Target: UspA domain-containing protein from Chloroflexota: MRILGCLDGTNSEQIQQAIATLVNNHEAVIGLIYVIDSGPRDEIGRKRSQLLRPLRASGQQEERIEAAEIAAAQDIFYEGKRGLAGAETLQRQGRPELEIVNTAAAWNADLIVIGTRSFQHLAPAIGPKSVGHVARFVLDHAPCPVLLVRPTDHHGFPIVR

Starting minibinder: HARLEIYNRKGKLLGSTEDPELMSDLLFEYLERYKERRKKKKDDDDDDDNFFVILDYSDGSSQ

Co-folded model of the target and the binder:
């Protein structure tokens, strides 16, 4: 079984613990994907090439931004691998929802493990609409079954603590 | 501390458990079944064979 865990930069421990529990005594090949979200930058780049050339950042600043993103990805993978020795790391760049589905197909994933609120840009609402756009897209378009990890989360309401 | 729930694509609950050992066995049985049926049919996109899973963590032991 080939199991693809989806890391979003904030959920490495969640995904790692979920996969460890699910695999238990079974043999599995673990892959961890992290997508550097380049959607906003890609849209800005397209508009810039269609209009007058605006100077937003120097080439050196763009190189520093890319280097920082790569370093952050390495930290995210390091955390995700902490309990999953031998896990493959799969760094991608683009729209997370597209890269996850495409990578699952190319990597021959048998299961995708993703957080319900992965890659959310706004604070998630509590309730039936708590599944984020990326998770819903992956659920609808994945080439294999999808497992949604739902943590207990009480933002501003630590009643059960 | 966790509950695993398996649903068909229409949202019907097919199975669930809170036991970590049964959780793994149940999941892998559904995965093996799905994988086997896809090989056998090759180009079948039968929605009745596909499923999704919710793994719901709770802090029930601290309650």
């Amino acid at each position: 079984m080939r199991i693809l865990g989806c890391l979003d930069g904030t959920n490495s421990e969640q995904i790692q613990q979920a996969i460890a529990t699910l695999v238990n005594n079974h043999e599995a090949v673990i892959g961890l994907i992290y997508v550097i979200d380049s959607g906003p930058r890609d849209e800005i780049g397209r508009k810039r090439s269609q209009l007058l050339r605006p100077l937003r950042a120097s080439g050196q600043q763009e190189e520093r931004i890319e280097a920082a993103e790569i370093a952050a990805a390495q930290d995210i993978f390091y955390e995700g691998k902490r309990g999953l020795a031998g896990a493959e790391t799969l760094q991608r760049q683009g729209r997370p929802e597209l890269e996850i589905v495409n990578t699952a197909a190319a990597w021959n994933a048998d299961l995708i493990v993703i957080g319900t609120r992965s890659f959310q840009h706004l604070a998630p609402a509590i309730g039936p609409k708590s599944v984020g756009h990326v998770a819903r897209f992956v659920l609808d378009h994945a080439p294999c079954p999808v497992l949604l990890v739902r943590p207990t989360d009480h933002h501003g309401f630590p009643i059960v603590r | 501390h966790a509950r695993l729930e398996i649903y068909n694509r229409k949202g019907k609950l097919l199975g669930s458990t809170e036991d970590p050992e049964l959780m793994s066995d149940l999941l892998f049985e559904y995965l093996e079944r799905y994988k086997e049926r896809r090989k056998k049919k090759k180009d079948d996109d039968d929605d009745d064979d596909n499923f999704f899973v919710i793994l719901d963590y709770s802090d029930g032991s601290s309650q």

All structures here are models, and every effect on binding comes from a computed interface score rather than an experiment.

## Variant 1

The binder changes are Asp25 to His, Phe51 to Ile and Val53 to Tyr. Helical Asp25 hydrogen-bonds to target His26, and loop residue Phe51 rests on target Pro145. Strand residue Val53 touches target Leu147 and pairs its backbone with target Val146 and Leu148.

The variant is predicted to bind worse, so the start remains the current lead. Tyr53 keeps the pairing and reaches target Leu111, but His25 and Ile51 only graze their partners, which may explain the decline.

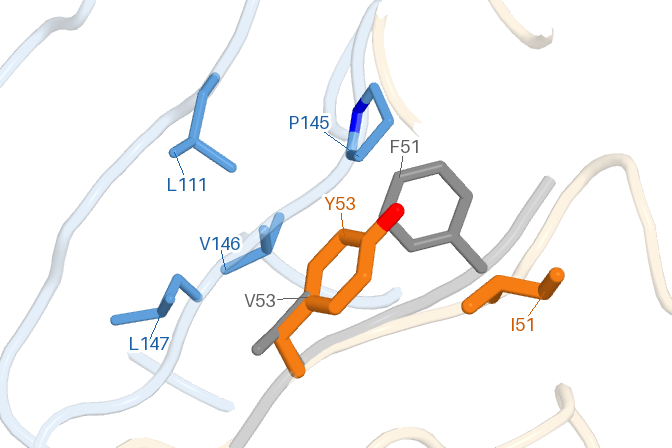
Val53 to Tyr and Phe51 to Ile, with old side chains gray, new ones orange, and target Leu111, Pro145, Val146 and Leu147 blue. The close-ups each come from a single predicted structure, whose polar contacts are dashed; the text follows the consensus of the predictions, so the two can differ.

## Variant 2

Arg9 to Met, Pro20 to Glu and Asp47 to Asn come together. Loop residue Arg9 bonds to the backbone of target Leu139 and salt-bridges target Asp140. Helical Pro20 brushes target Thr21 and Asn24, while Asp47 has no steady contact.

This combination is predicted to boost binding and becomes the current lead. Glu20 settles against target Thr21, Met9 skims target Leu139, and Asn47 stays free. With a salt bridge lost, the contacts do not readily explain the gain.

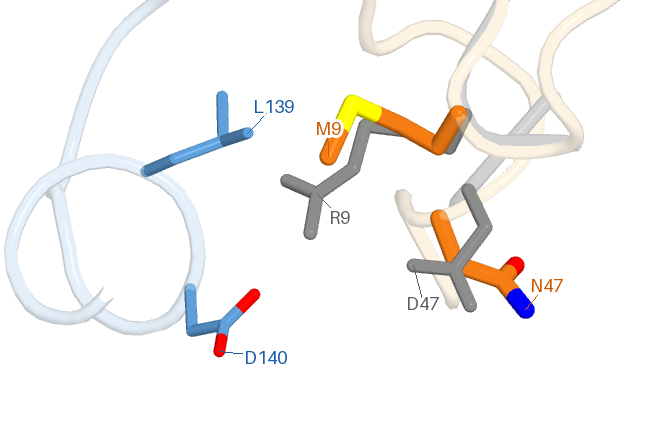
Arg9 to Met and Asp47 to Asn, shown with target Leu139 and Asp140.

## Variant 3

The changes are His1 to Gly, Asn50 to Leu and Phe52 to Tyr. His1 lacks a steady partner, loop residue Asn50 grazes target Cys144 and Pro145, and strand residue Phe52 lies on target Leu139.

The result is a better predicted binder, and all three changes join the current lead. Leu50 covers target Cys144 and Pro145, Tyr52 keeps target Leu139, and binder Ile54 gains target Arg150. Burying nonpolar surface under leucine plausibly helps, though that change is not isolated.

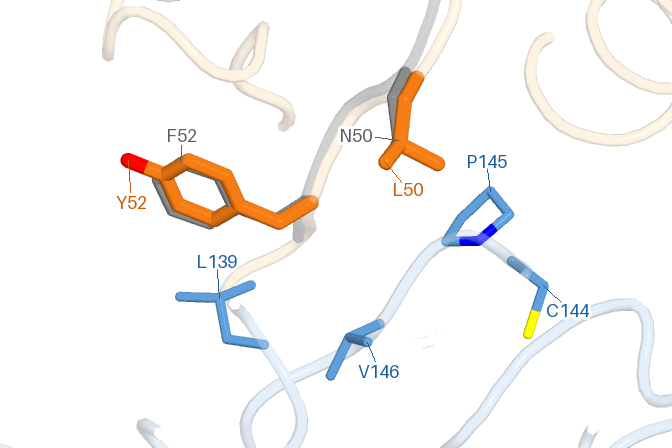
Phe52 to Tyr and Asn50 to Leu beside target Leu139, Cys144 and Pro145.

## Variant 4

Next are Leu27 to Met, Leu31 to Gln and Asp56 to Pro. From the helix, Leu27 touches target Leu22, and Leu31 meets target Met1, Leu111 and Pro145. Strand residue Asp56 lies against target Arg150.

Predicted binding is much worse, and the lead stands. The binder shifts, Gln31 trades target Leu111 for a backbone bond to target Asp110, and Pro56 nearly loses target Arg150. An amide in a greasy patch and a proline in a strand are both plausible costs.

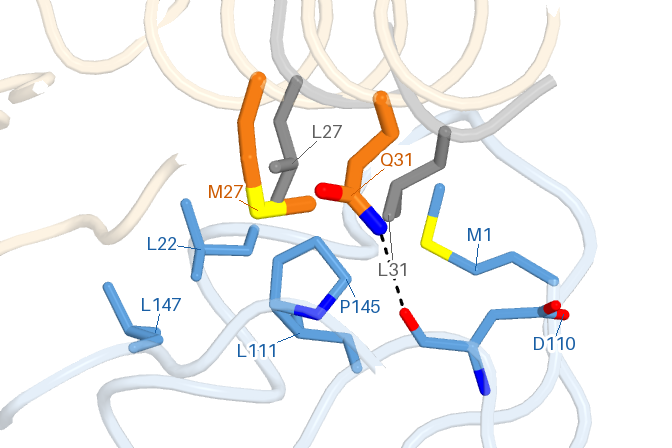
Leu31 to Gln and Leu27 to Met near target Met1, Leu22, Asp110 and Leu111.

## Variant 5

This variant carries Asp25 to Gly, Phe28 to Tyr and Ile54 to Leu. Asp25 now only brushes target His26, helical Phe28 contacts target Met1, Val23 and His26, and strand residue Ile54 touches target Arg150.

Predicted binding is essentially unchanged, so the lead is kept. Tyr28 loses target Val23, while Leu54 switches to target Leu148. Small losses and gains may cancel.

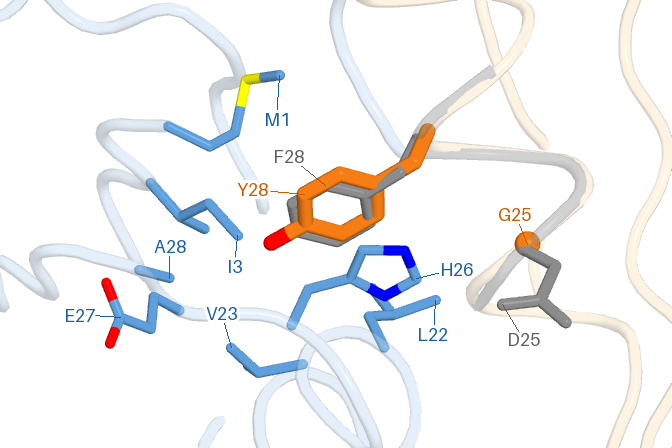
Phe28 to Tyr and Asp25 to Gly with target Met1, Val23 and His26.

## Variant 6

The changes are Glu32 to Ser, Phe51 to Leu and Val53 to Met. The old residues touch target Met1, Pro145 and Leu147, respectively.

By the score, the variant is far inferior and is dropped. Short Ser32 hardly reaches target Met1, although Leu51 and Met53 keep their contacts. Binder Lys35 also loses target Met1, Leu50 loses target Pro145, and Tyr57 loses its backbone bond to target Arg150, suggesting widespread loosening.

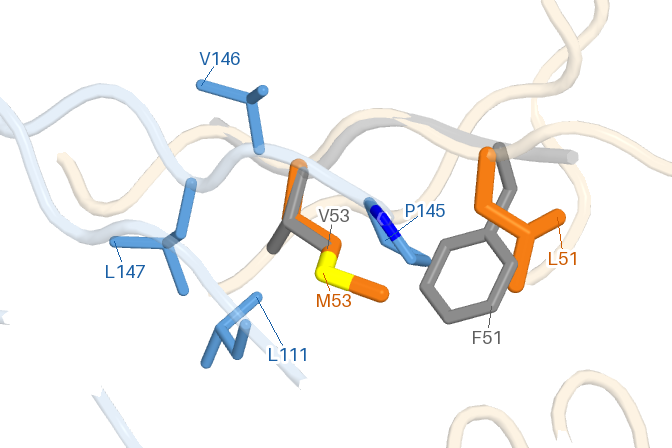
Val53 to Met and Phe51 to Leu against target Pro145, Val146 and Leu147.

## Variant 7

Here Tyr34 goes to Phe, Asp49 to Gly and Tyr57 to Phe. Helical Tyr34 rests on target Pro145, and Asp49 has no steady contact. Just past the strand, Tyr57 touches target Val149 and bonds backbone to backbone with target Arg150.

The set is predicted to diminish binding and is discarded. Phe34 keeps its contact. Phe57 adds target Gln17, Ala18 and Thr152 but loses the backbone bond, perhaps a poor exchange.

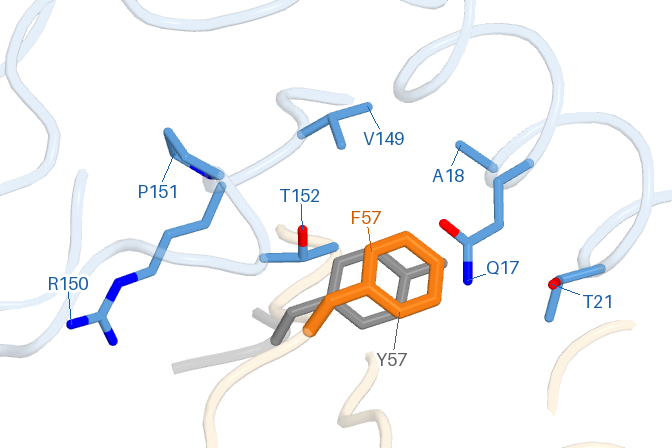
Tyr57 to Phe among target Gln17, Ala18, Val149, Arg150 and Thr152.

## Variant 8

Phe28 to Tyr returns, with Lys35 to Glu and Tyr57 to His. Helical Lys35 touches target Met1 and salt-bridges target Asp110. Phe28 meets target Met1, Val23 and His26, and Tyr57 meets target Val149 and Arg150.

This is a poorer predicted binder, leaving the lead in place. Glu35 puts like charge beside target Asp110, and His57 makes only glancing contacts. Both are likelier causes than Tyr28, which was tolerated in variant 5.

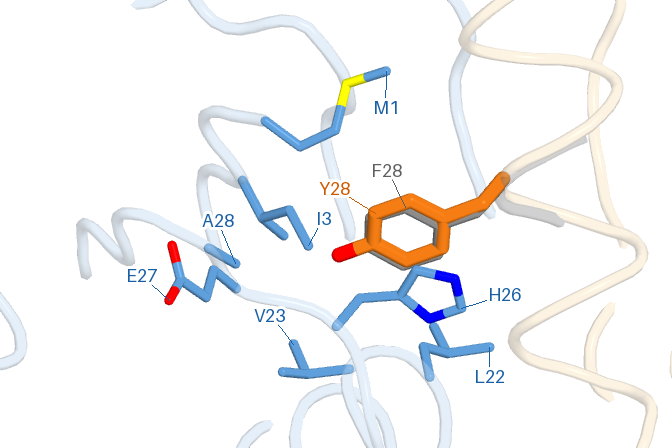
Phe28 to Tyr near target Met1, Val23 and His26.

## Variant 9

The changes are Phe51 to Thr, Asp56 to Glu and Tyr57 to Ser. Phe51 covers target Pro145, Asp56 touches target Arg150, and Tyr57 lies on target Val149.

The variant is predicted to bind far worse and is set aside. Glu56 salt-bridges target Arg150 and Ser57 adds backbone bonds to target Thr152, but packing on target Pro145 and Val149 fades. The new polar bonds apparently cannot replace two aromatic rings.

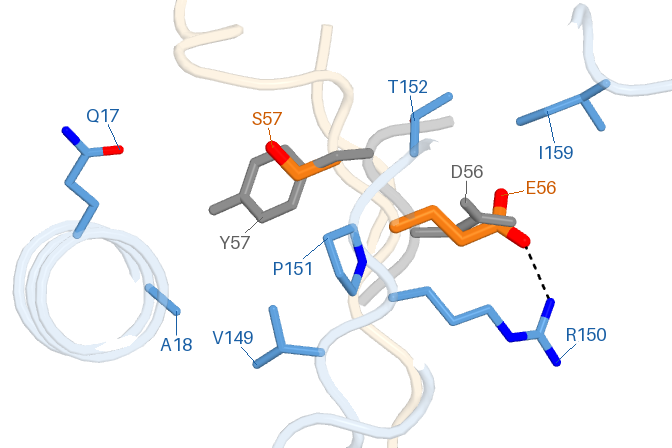
Tyr57 to Ser and Asp56 to Glu beside target Val149, Arg150 and Thr152.

## Variant 10

Ser24 to Ala accompanies Tyr34 to Phe and Tyr57 to Phe. Helical Ser24 hydrogen-bonds to the backbone of target Leu22 and Val23, while the tyrosines rest on target Pro145 and Val149.

The design is inferior by the score and is not kept. Ala24 touches target Leu22 but has no hydroxyl for bonding, and Phe57 again loses the backbone bond to target Arg150. The phenylalanine pair shared with variant 7 may contribute to both declines.

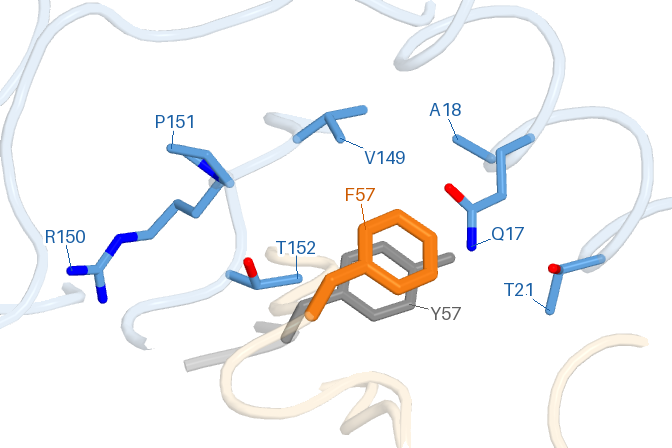
Tyr57 to Phe with target Gln17, Ala18, Val149 and Arg150.

## Variant 11

The changes are Tyr7 to His, Leu31 to Tyr and Phe51 to Tyr. Tyr7 has no steady contact, Leu31 meets target Met1, Leu111 and Pro145, and Phe51 shares that proline.

They are predicted to diminish binding, so the lead holds. Tyr51 keeps its contact, but Tyr31 bonds to target Asp110 and leaves target Leu111 and Pro145. As with glutamine here, a hydrogen bond seems a poor substitute for leucine's packing.

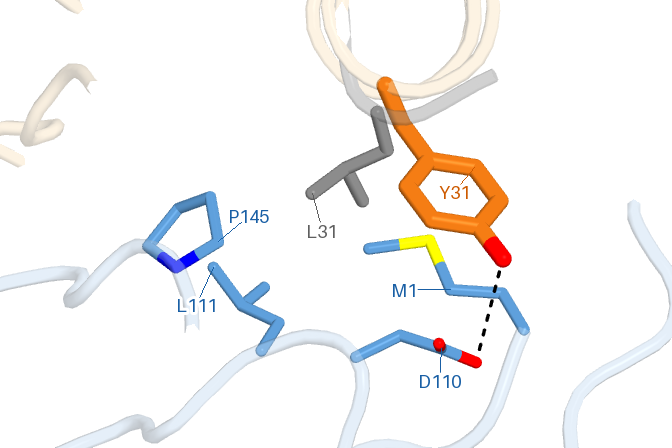
Leu31 to Tyr among target Met1, Asp110, Leu111 and Pro145.

## Variant 12

Met9 to Arg and Tyr52 to Phe restore starting residues, alongside Val53 to Ile. Met9 skims target Leu139, Tyr52 lies on it, and Val53 touches target Leu147.

Binding is predicted to be worse, and the variant is dropped. Arg9 does not recover its salt bridge, while Phe52 and Ile53 keep the old contacts. Binder Leu50 loses target Cys144 and Ile54 loses target Arg150, perhaps reflecting a subtly altered fit.

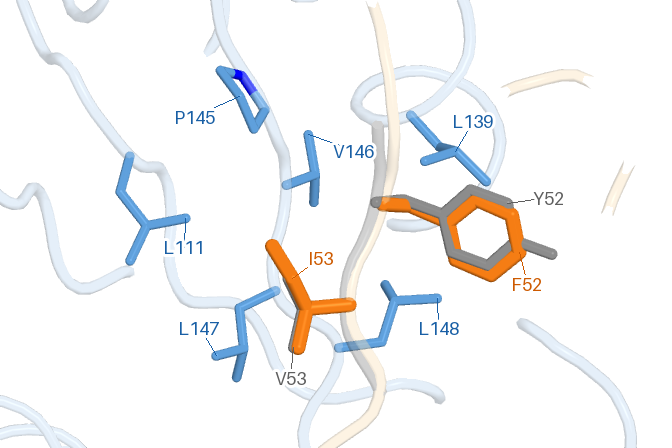
Val53 to Ile and Tyr52 to Phe with target Leu139, Val146, Leu147 and Leu148.

## Variant 13

This set comprises Leu27 to Arg, Phe28 to His and Leu50 to Asn. Leu27 touches target Leu22, Phe28 meets target Met1, Val23 and His26, and Leu50 covers target Cys144 and Pro145.

A much poorer predicted binder results, and the lead stays. Arg27 brings charge against target Met1, Leu22 and Leu111, His28 retains only target His26, and Asn50 grazes target Pro145. These mostly greasy surfaces probably suit polar replacements badly.

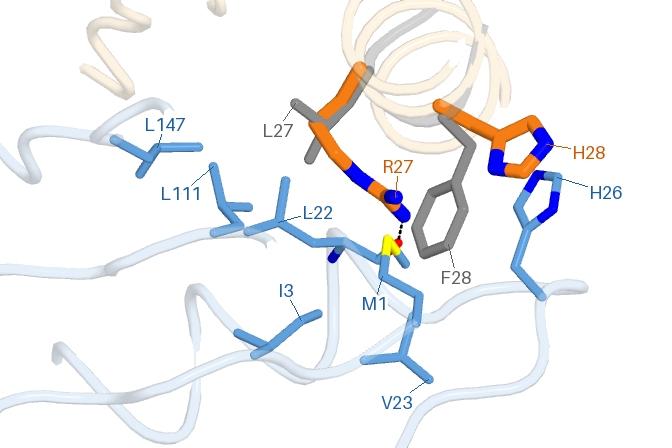
Phe28 to His and Leu27 to Arg near target Met1, Leu22, His26 and Leu111.

## Variant 14

The changes are Phe51 to Val, Tyr52 to Phe and Leu55 to Asn. The aromatics touch target Pro145 and Leu139, respectively. Strand residue Leu55 contacts target Ala18 and Leu22 and pairs with the backbone of target Leu148 and Arg150.

The variant is predicted to bind much worse and is discarded. The strand slips, with Phe52 taking over the pairing of binder Val53, and Asn55 only brushes target Arg150. Leu55 may anchor the strand's register.

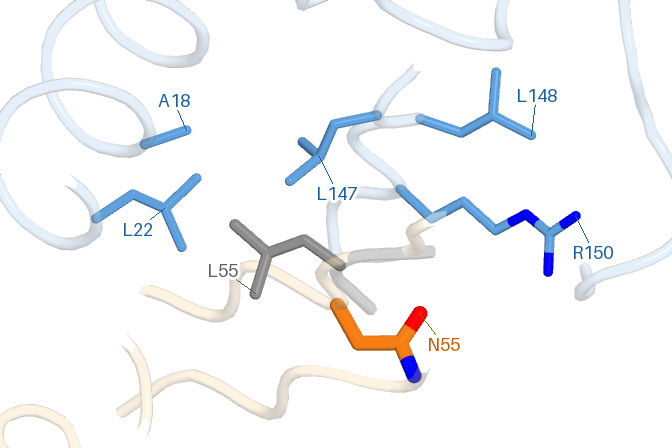
Leu55 to Asn with target Ala18, Leu22, Leu148 and Arg150.

## Variant 15

Phe28 goes to Trp, Glu32 to Gln and Tyr52 to Ile. Phe28 meets target Met1, Val23 and His26, Glu32 shares that methionine, and Tyr52 touches target Leu139.

By the score the design is inferior, so the lead continues. All three keep their partners and Trp28 adds target Ile3 and Ala28, but binder Leu55 loses target Leu22. That loss also occurred in neutral variant 5, so the contacts leave the decline unexplained.

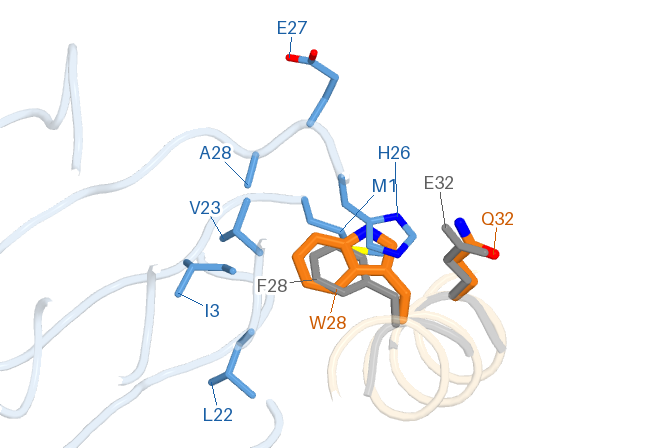
Phe28 to Trp and Glu32 to Gln beside target Met1, Ile3, Val23, His26 and Ala28.

## Variant 16

The changes are Tyr34 to Phe, Leu50 to Phe and Val53 to Asp. Tyr34 and Leu50 both touch target Pro145, while Val53 pairs with the target strand and contacts target Leu147.

The combination is predicted to bind worse and is not adopted. The binder takes a different pose, in which Phe50 and Asp53 have no steady contacts. The cost of burying a carboxylate against target Leu147 could explain the move.

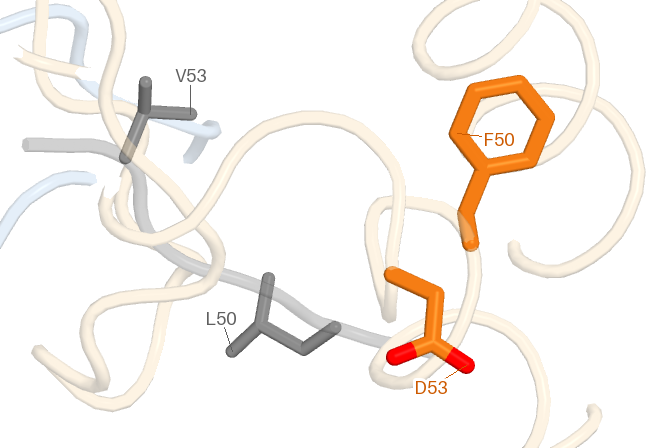
Val53 to Asp and Leu50 to Phe, with the old binder laid onto the new pose and no target residue close enough to draw.

## Variant 17

Asp25 to Asn joins Leu27 to Ile and Phe28 to Leu. Asp25 brushes target His26, Leu27 touches target Leu22, and Phe28 meets target Met1, Val23 and His26.

These changes are predicted to diminish binding and are dropped. Asn25 bonds to target His26, but Leu28 loses target Val23. Binder Ser24 loses both its bonds and Leu31 leaves target Leu111, suggesting a less snugly seated helix.

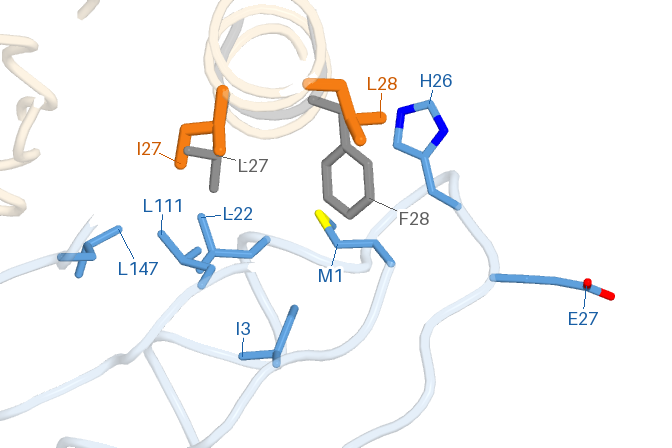
Phe28 to Leu and Leu27 to Ile near target Met1, Leu22, His26 and Leu111.

## Final design

Variant 3 is the best predicted binder, with a confidently modelled interface. It carries His1 to Gly, Arg9 to Met, Pro20 to Glu, Asp47 to Asn, Asn50 to Leu and Phe52 to Tyr.

Final sequence: GARLEIYNMKGKLLGSTEDEELMSDLLFEYLERYKERRKKKKDDDDNDDLFYVILDYSDGSSQ

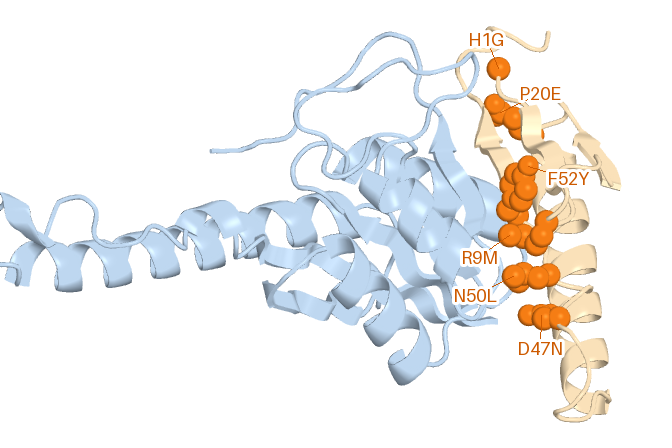
The final complex, with the target pale blue, the binder pale orange and side chains that differ from the start as orange spheres.

## What the target wants

Because changes came in groups, individual preferences are inferences. The predictions favor a binder strand paired with target Val146, Leu148 and Arg150, with compact Val53 on target Leu147 and Leu55 on target Ala18 and Leu22. Around these, they favor Leu50 and Phe51 over target Pro145, Tyr52 on target Leu139, and Tyr57 on target Val149.

On the binder helix, they favor Leu27, Leu31 and phenylalanine or tyrosine at 28 against the greasy patch of target Met1, Leu22, Val23 and Leu111. Ser24 supplies hydrogen bonds to the target backbone, and Lys35 complements target Asp110.

The predictions argue against polar residues at binder positions 27, 31, 50, 53 and 55, negative charge at 35, proline in the pairing strand, and giving up nonpolar packing for extra polar bonds.